The surface covered by this nanobody lies on CTP pyrophosphohydrolase from Eubacteriales. It spans the helices near the target's C-terminus and the neighboring strands and loops, mixing nonpolar side chains with charged ones.

Target: MSSQALFHVTVKAVIIHEGKILLLKKVQPSADGLGVWELPGGGMEYKEGPENALIREVREETGLELASLHIAATFHVVRSNLEIVGLNYRCTPVDVAVKLSDEHETYCWVRPDELDQYVSPKIYHDILKSV

Starting nanobody: QVQLVETGGGLVQAGGSLRLSCAASGSIFSINVMGWFRQAPGKEREFVATINKSGRWIYYADSVKGRFTISRDNGKNMVYLQMHSLKPEDTAIYYCAAIEFIVSGDLSVEYYWGQGTQVTVSS

A model of the two together, with the target as the first chain:
Amino acid sequence: MSSQALFHVTVKAVIIHEGKILLLKKVQPSADGLGVWELPGGGMEYKEGPENALIREVREETGLELASLHIAATFHVVRSNLEIVGLNYRCTPVDVAVKLSDEHETYCWVRPDELDQYVSPKIYHDILKSV
Amino acid sequence: QVQLVETGGGLVQAGGSLRLSCAASGSIFSINVMGWFRQAPGKEREFVATINKSGRWIYYADSVKGRFTISRDNGKNMVYLQMHSLKPEDTAIYYCAAIEFIVSGDLSVEYYWGQGTQVTVSS
């Protein structure tokens, strides 16, 4: 019996405060260093559901509580034998007291006109679709 | 407040090329992103390509990647779409778009549209 393709669900938070978007810089061992800035988020667990996954990931990565979240856009990534369905949520935080996990070395609240200094074209496009 | 005028559409054989132009005028200072969208008969308008003000950010729909090139000339307020290896499925009205981030304590986007230019690719 041949292997079956698997779908992975990823949730991402476009967290907006005073017109700025929260980005996190991954702790990155890569020599090139490119593409290290990302939106908060991660993989949905079995039986969790996307909104619970988003709340958990944001809490784990940033320490933030969300005051609101709304599904805003989707993205789709196909790799080898892995297919990712991405869900982007437009979010607002209760406060901005960011406390990073050890997965990220720093964070920044970024103005939209400066986003191309931080993120790849794909992430820029995903953010554009989510606001 | 923003006016967009597309030119360069027309009839072309499959495998052929066309170059679309979009002239932007009016209140263009605040426009962050320019792009191209298209709408085939009986279908929804779909994304084709976008380019930001600096030109560093360029993004293409999968269906046109490797065949189409977006570029801009900020000195002339022009955006271009160079199309190569055209297929009958590329037949559509092509719309120039200007996209403005609206920052007023919140964050939203405003889309401005041209009237469109017809591209027809015959087999």

All structures and binding outcomes here are computed predictions rather than measurements. Residues are numbered sequentially along each chain, without an antibody numbering scheme. Every substitution is in the binder, and each round is built on and compared with the reference, the best design so far.

## Round 1: Y59H+D106M

Binder Y59, in CDR2, rests against target P121, K122 and H125, while D106, in CDR3, forms a salt bridge with target R90. If Y59H+D106M were made, would it be expected to lose grip?

Prediction: Yes, its grip would loosen greatly. The variant cannot be placed reliably on the target. A smaller ring or the lost charge could be responsible, and the starting design remains the reference.

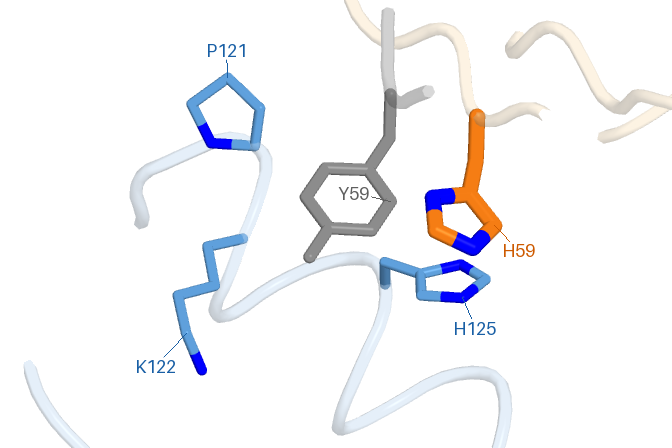
Y59H beside target P121, K122 and H125, with the old side chain gray, the new one orange and target residues blue. Each close-up shows one of several predicted models, with close polar atoms joined by dashes; the text counts only contacts that most of the models share.

## Round 2: F101S+L107W

In CDR3, F101 contacts target P112, L128 and V131. Binder L107 touches target I16, I21, P112 and V131, and its backbone hydrogen-bonds to R90. Briefly: F101S+L107W and binding?

Prediction: The pair severely impairs modelled binding, and no dependable arrangement emerges. Serine removes nonpolar surface and tryptophan may crowd the leucine's site, but their effects cannot be separated.

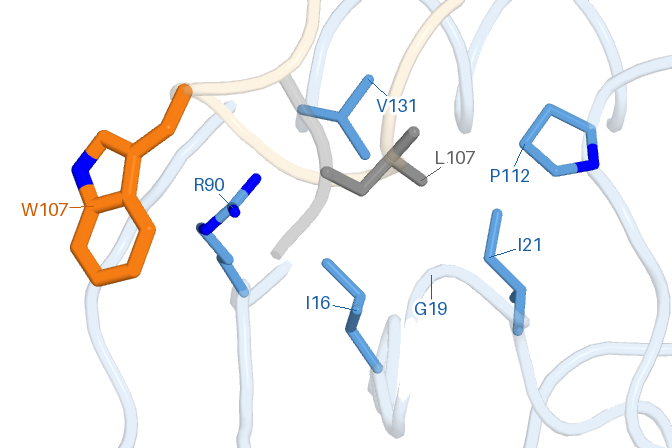
L107W, laid onto the reference pose, among target I16, I21, R90, P112 and V131.

## Round 3: Y59M+L107F

Binder Y59 lies along target P121, K122 and H125, and binder L107 sits among target I16, I21, P112 and V131. Is Y59M+L107F predicted to improve on the reference?

Prediction: No, it is a large step backward, with no trustworthy pose. Methionine lacks tyrosine's ring and phenylalanine is bulkier than leucine, so either could spoil the fit.

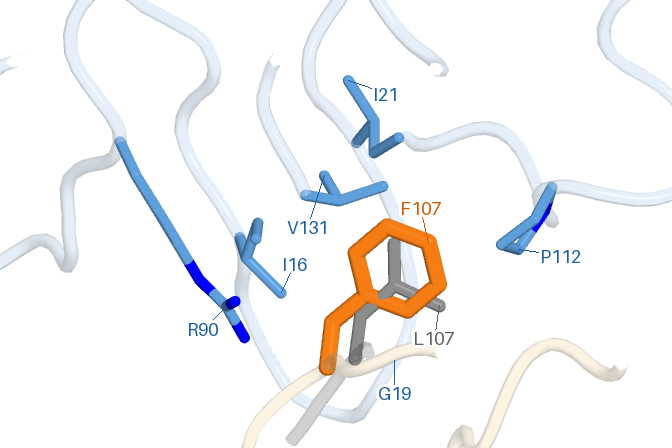
L107F with target I16, I21, R90, P112 and V131.

## Round 4: I58S

I58, in CDR2, only grazes target P121. Would an I58S variant be expected to lose grip?

Prediction: No, its grip would tighten, and it becomes the reference. Serine also just brushes P121, and binder S54 loses its hydrogen bond to target D116. The contacts do not explain the gain.

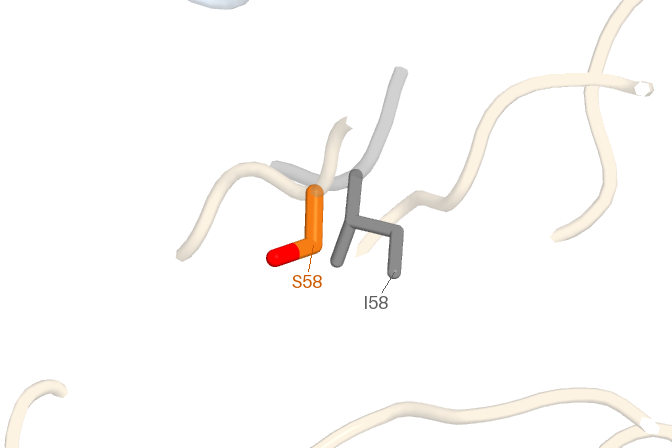
I58S, with no target residue close enough to be drawn.

## Round 5: Y59N+Y111R

Binder Y59 covers target P121, K122 and H125, whereas Y111, in CDR3, scarcely reaches target L128. Briefly: Y59N+Y111R and binding?

Prediction: Computed binding is badly impaired, and the variant's placement is uncertain. Losing the more engaged tyrosine, Y59, seems the likelier cause, though the new arginine may contribute.

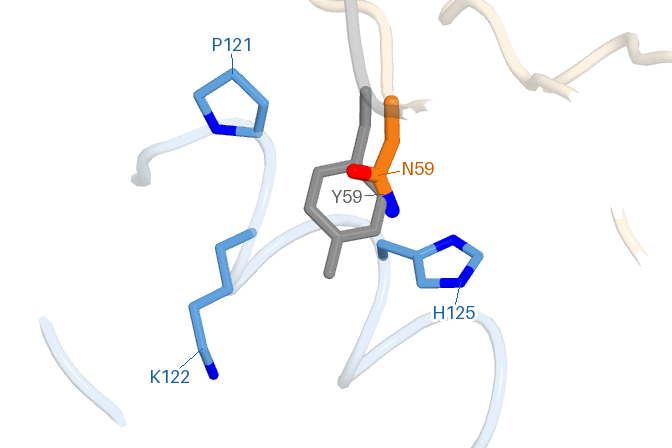
Y59N beside target P121, K122 and H125.

## Round 6: F101W+D106Q

In the reference, binder F101 meets target P112, L115, L128 and V131, and binder D106 pairs with target R90. Is F101W+D106Q predicted to be an improvement?

Prediction: Yes, and both substitutions carry forward. W101 keeps those neighbors, adds target Y124 and I127, and hydrogen-bonds to Y124. Q106 has no lasting contact. Elsewhere, binder T50 gains packing and a hydrogen bond with target H125, binder W57 reaches target Y124, and binder V109 leaves target V131.

Tryptophan's larger ring system, with its hydrogen-bond donor, plausibly suits this mostly nonpolar patch, although its effect is not isolated from D106Q.

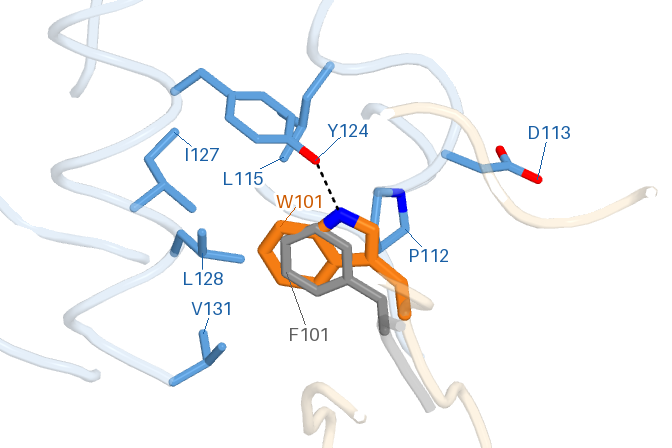
F101W among target P112, L115, Y124, I127, L128 and V131.

## Round 7: V109L+Y111F

In CDR3, V109 leans on target L128, which binder Y111 merely skims. If V109L+Y111F were made, would it be expected to lose grip?

Prediction: Yes, its grip would loosen. L109 still contacts L128, F111 has no stable partner, and binder W101 loses its packing against target Y124. The pair may unsettle CDR3 without adding anything at the interface.

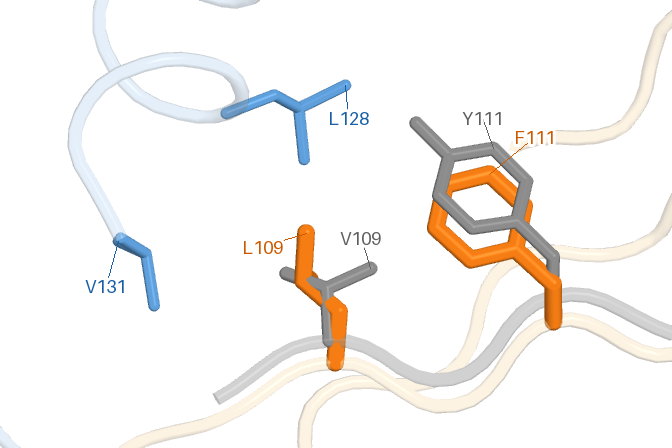
V109L+Y111F near target L128 and V131.

## Round 8: W57L

W57, in CDR2, lies against target D116, P121 and Y124 and hydrogen-bonds to the D116 backbone. Briefly: W57L and binding?

Prediction: It impairs modelled binding. L57 retains only P121, and binder T50 loses its hold on target H125, though binder V109 regains target V131. In this setting, the smaller leucine apparently cannot replace tryptophan's reach and hydrogen bond.

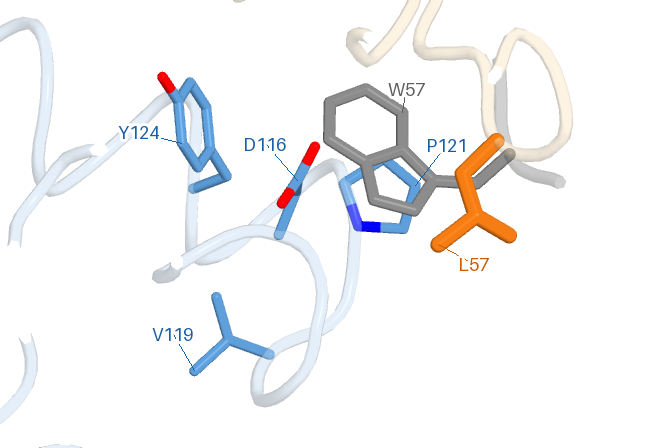
W57L with target D116, V119, P121 and Y124.

## Round 9: T50R+S58D+V109I

In CDR2, T50 touches and hydrogen-bonds to target H125, and S58 grazes target P121. Binder V109 contacts target L128. Is T50R+S58D+V109I predicted to improve on the reference?

Prediction: No, it is roughly equal, so the reference stands. R50 hydrogen-bonds to H125 and lies against target Y124 and L128, D58 stays peripheral, and I109 adds target V131. The cost of partly burying a charge may offset the extra packing.

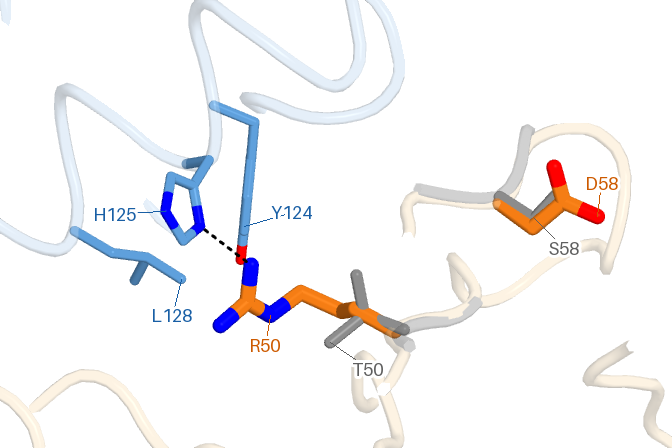
T50R+S58D with target Y124, H125 and L128.

## Round 10: V33E

V33, in CDR1, sits against target Y124. Would a V33E variant be expected to lose grip?

Prediction: No, its grip stays about the same, and it is not kept. E33 maintains the contact and adds a hydrogen bond to Y124. Binder V109 reaches target V131, but binder T50 loses its bond and packing with target H125, so gains and losses may cancel.

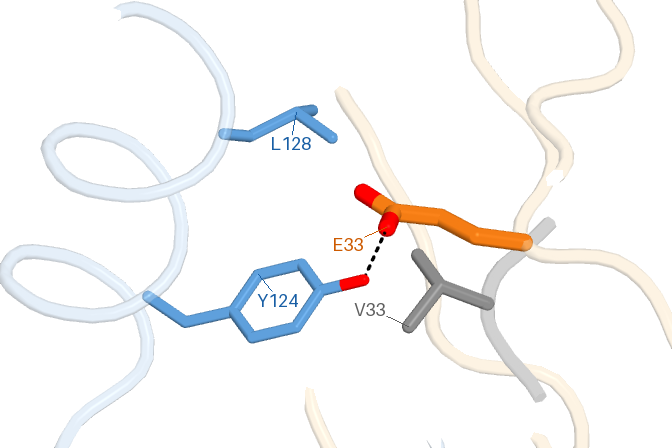
V33E beside target Y124 and L128.

## Round 11: V103L

V103, in CDR3, touches target G19 and P112. Briefly: V103L and binding?

Prediction: There is little effect on computed binding, and the reference is unchanged. L103 keeps P112 and trades G19 for target D113. Binder W57, W101 and L107 gain contacts with target H125, D113 and V131, respectively. These additions bring no evident benefit.

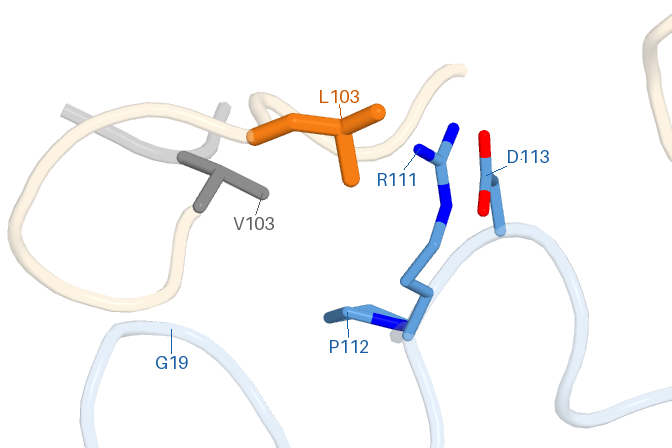
V103L with target G19, R111, P112 and D113.

## Round 12: W57L+S58I+V109L

Binder W57 contacts target D116, P121 and Y124 and bonds to the D116 backbone. Binder S58 brushes P121, and binder V109 meets target L128. Is W57L+S58I+V109L predicted to be an improvement?

Prediction: Yes, and it becomes the reference, restoring the original I58. L57 now reaches D116, P121 and Y124, L109 spans target L128 and V131, and binder S54 recovers its hydrogen bond to D116. Binder T50 and I99 let go of target H125 and L128, respectively.

W57L and V109L each appear in an earlier setback, and S58I undoes a gain. Their effects therefore seem to depend on context, perhaps because neighboring residues alter how leucine sits.

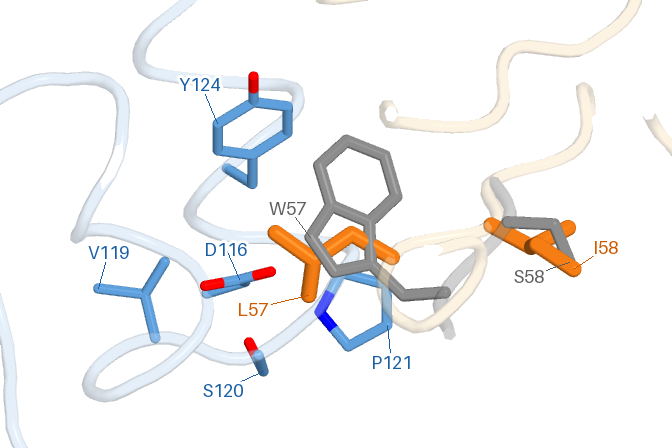
W57L+S58I, with the old binder laid onto the new pose, near target D116, P121 and Y124.

## Round 13: Y59H+V103D

Binder Y59 still rests on target P121, K122 and H125, and binder V103 on target G19 and P112. If Y59H+V103D were made, would it be expected to lose grip?

Prediction: Yes, its grip would loosen sharply, leaving no reliable pose to inspect. Histidine may cover the helix poorly, and aspartate may be costly beside nonpolar P112.

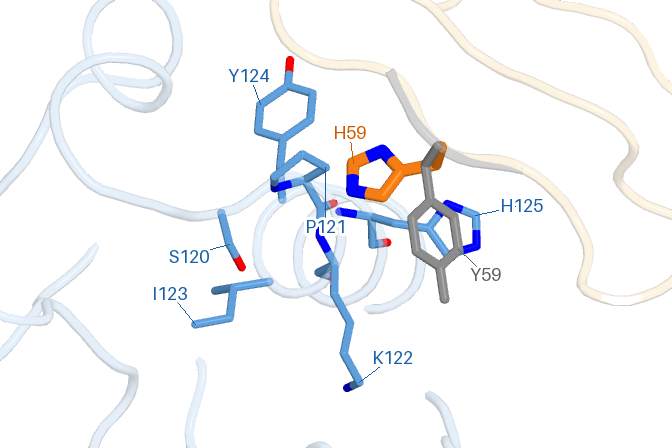
Y59H, laid onto the reference pose, along target S120 through H125.

## Round 14: I58M+Y59N

Binder I58 lightly touches target P121, while its neighbor Y59 engages target P121, K122 and H125. Briefly: I58M+Y59N and binding?

Prediction: Modelled binding is greatly impaired. M58 remains marginal. N59 hydrogen-bonds to the P121 backbone but packs only against H125. Binder L107 gains target V131, and binder W101 loses target I127. A new hydrogen bond appears to be poor compensation for the aromatic ring.

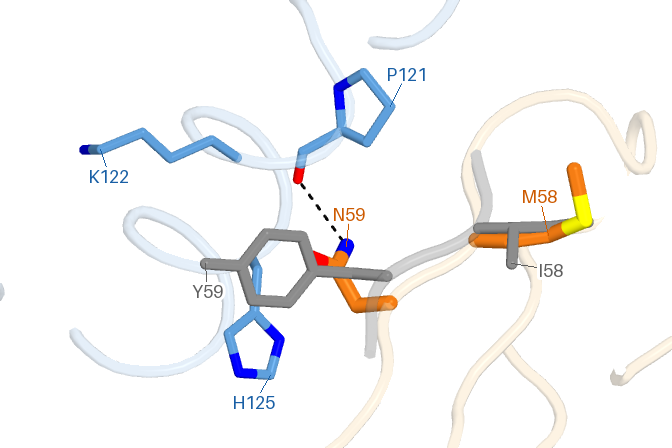
I58M+Y59N beside target P121, K122 and H125.

## Round 15: S104T+G105P

In CDR3, S104 has no persistent target contact, and G105 just reaches target E18. Is S104T+G105P predicted to improve on the reference?

Prediction: Yes, an improvement, and both substitutions are kept. T104 grazes target G19, while P105 rests against E18 and forms a hydrogen bond with G19, backbone to backbone. Binder Q106 gains a backbone hydrogen bond to target R90, although binder W101 loses packing against target Y124. Proline may hold the loop in a shape that matches the target, but threonine could share the credit.

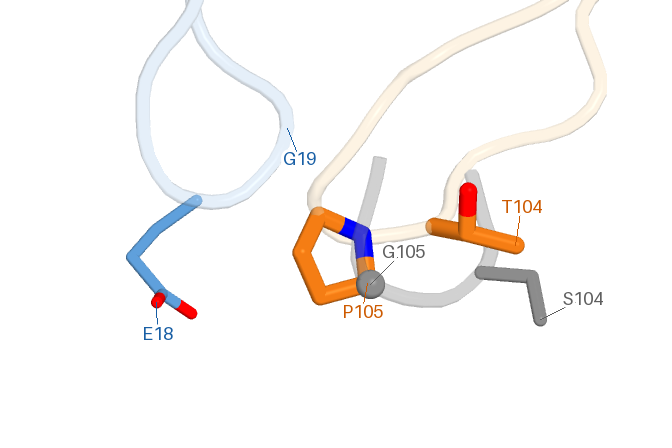
S104T+G105P beside target E18 and G19.

## Round 16: S54L+L107M

S54, in CDR2, hydrogen-bonds to target D116. Binder L107 contacts target I16, G19, I21 and P112, with a backbone bond to R90. Would S54L+L107M be expected to lose grip?

Prediction: Yes, its grip would loosen. L54 only brushes D116. M107 keeps leucine's contacts and adds target K20 and V131, and binder V103 gains G19 and P112, but binder P105 loses its hold on target E18 and G19. The lost hydrogen bonds may outweigh the added packing.

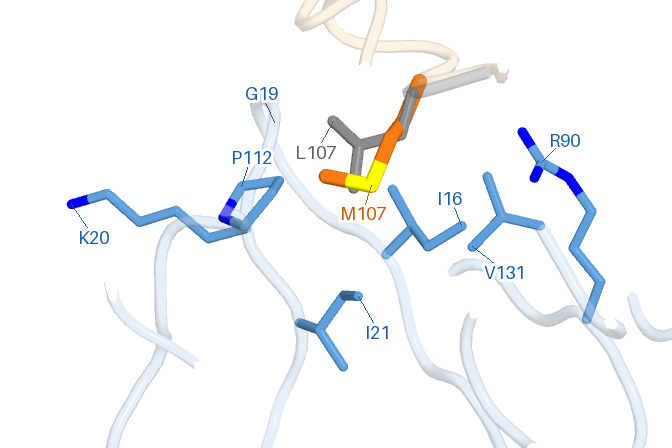
L107M among target I16, G19, K20, I21, R90, P112 and V131.

## Round 17: W101V

Binder W101 nestles among target P112, L115, I127, L128 and V131 and hydrogen-bonds to Y124. Briefly: W101V and binding?

Prediction: It drastically impairs computed binding. V101 reaches only P112, and binder P105 slips off target E18, though binder N52 gains target Y124. This lone substitution shows the importance of position 101, where valine is probably too small to span the patch.

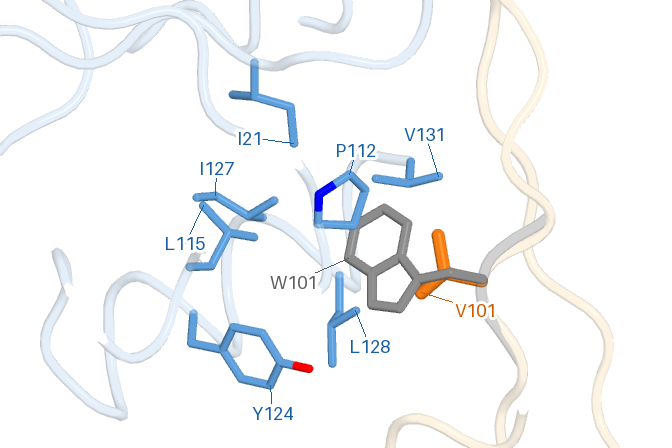
W101V with target I21, P112, L115, Y124, I127, L128 and V131.

## Round 18: L57M+Y59L

Binder L57 touches target D116, P121 and Y124, and binder Y59 touches target P121, K122 and H125. Is L57M+Y59L predicted to be an improvement?

Prediction: No, it is a step backward. M57 adds target S120, but L59 retains only H125. Binder W101 also loses its hydrogen bond to Y124 and its contact with target I127. Reduced coverage at position 59 is a plausible cause, though not an isolated one.

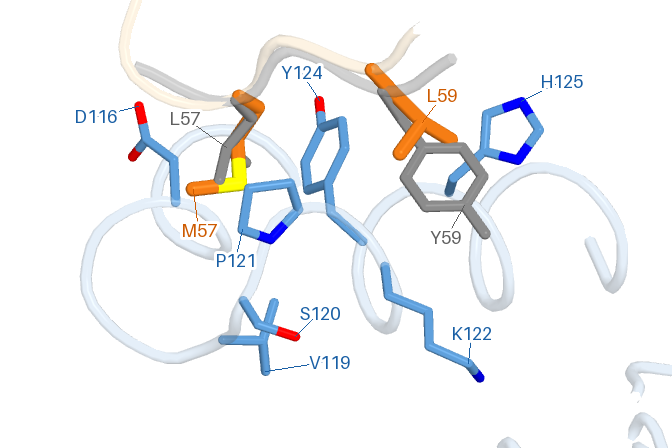
L57M+Y59L near target D116, S120, P121, K122, Y124 and H125.

## What the target wants

The best design overall comes from round 15. It carries W57L+F101W+S104T+G105P+D106Q+V109L and is predicted to be far better than the start, with a confidently modelled interface.

Final nanobody: QVQLVETGGGLVQAGGSLRLSCAASGSIFSINVMGWFRQAPGKEREFVATINKSGRLIYYADSVKGRFTISRDNGKNMVYLQMHSLKPEDTAIYYCAAIEWIVTPQLSLEYYWGQGTQVTVSS

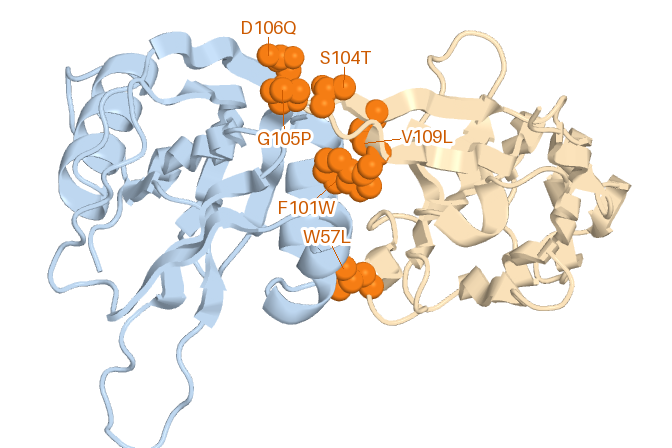
The whole final complex, with the target pale blue, the binder pale orange and side chains that differ from the start as orange spheres.

In CDR3, the predictions favor tryptophan at 101, spanning target P112, L115, I127, L128 and V131 and bonding to Y124. Leucine at 107 suits the patch around target I16 and I21, and leucine at 109 can cover L128 and V131. The binder pair T104 and P105 is favored beside target E18 and G19. Backbone hydrogen bonds can engage target R90 without a salt bridge.

In CDR2, they favor tyrosine at 59 against target P121, K122 and H125. Every variant replacing it fares worse, although each also carries another substitution. Polar N52 and S54 and positively charged R56 complement target D116, while binder position 57 takes tryptophan or leucine depending on context. Binder V33 and framework F47 add nonpolar contact with target Y124 and H125, respectively.

The predictions argue against small side chains at 101 and against replacing Y59. With less certainty, since the changes come in pairs, they also discourage aromatic residues at 107 and a nonpolar residue at 54.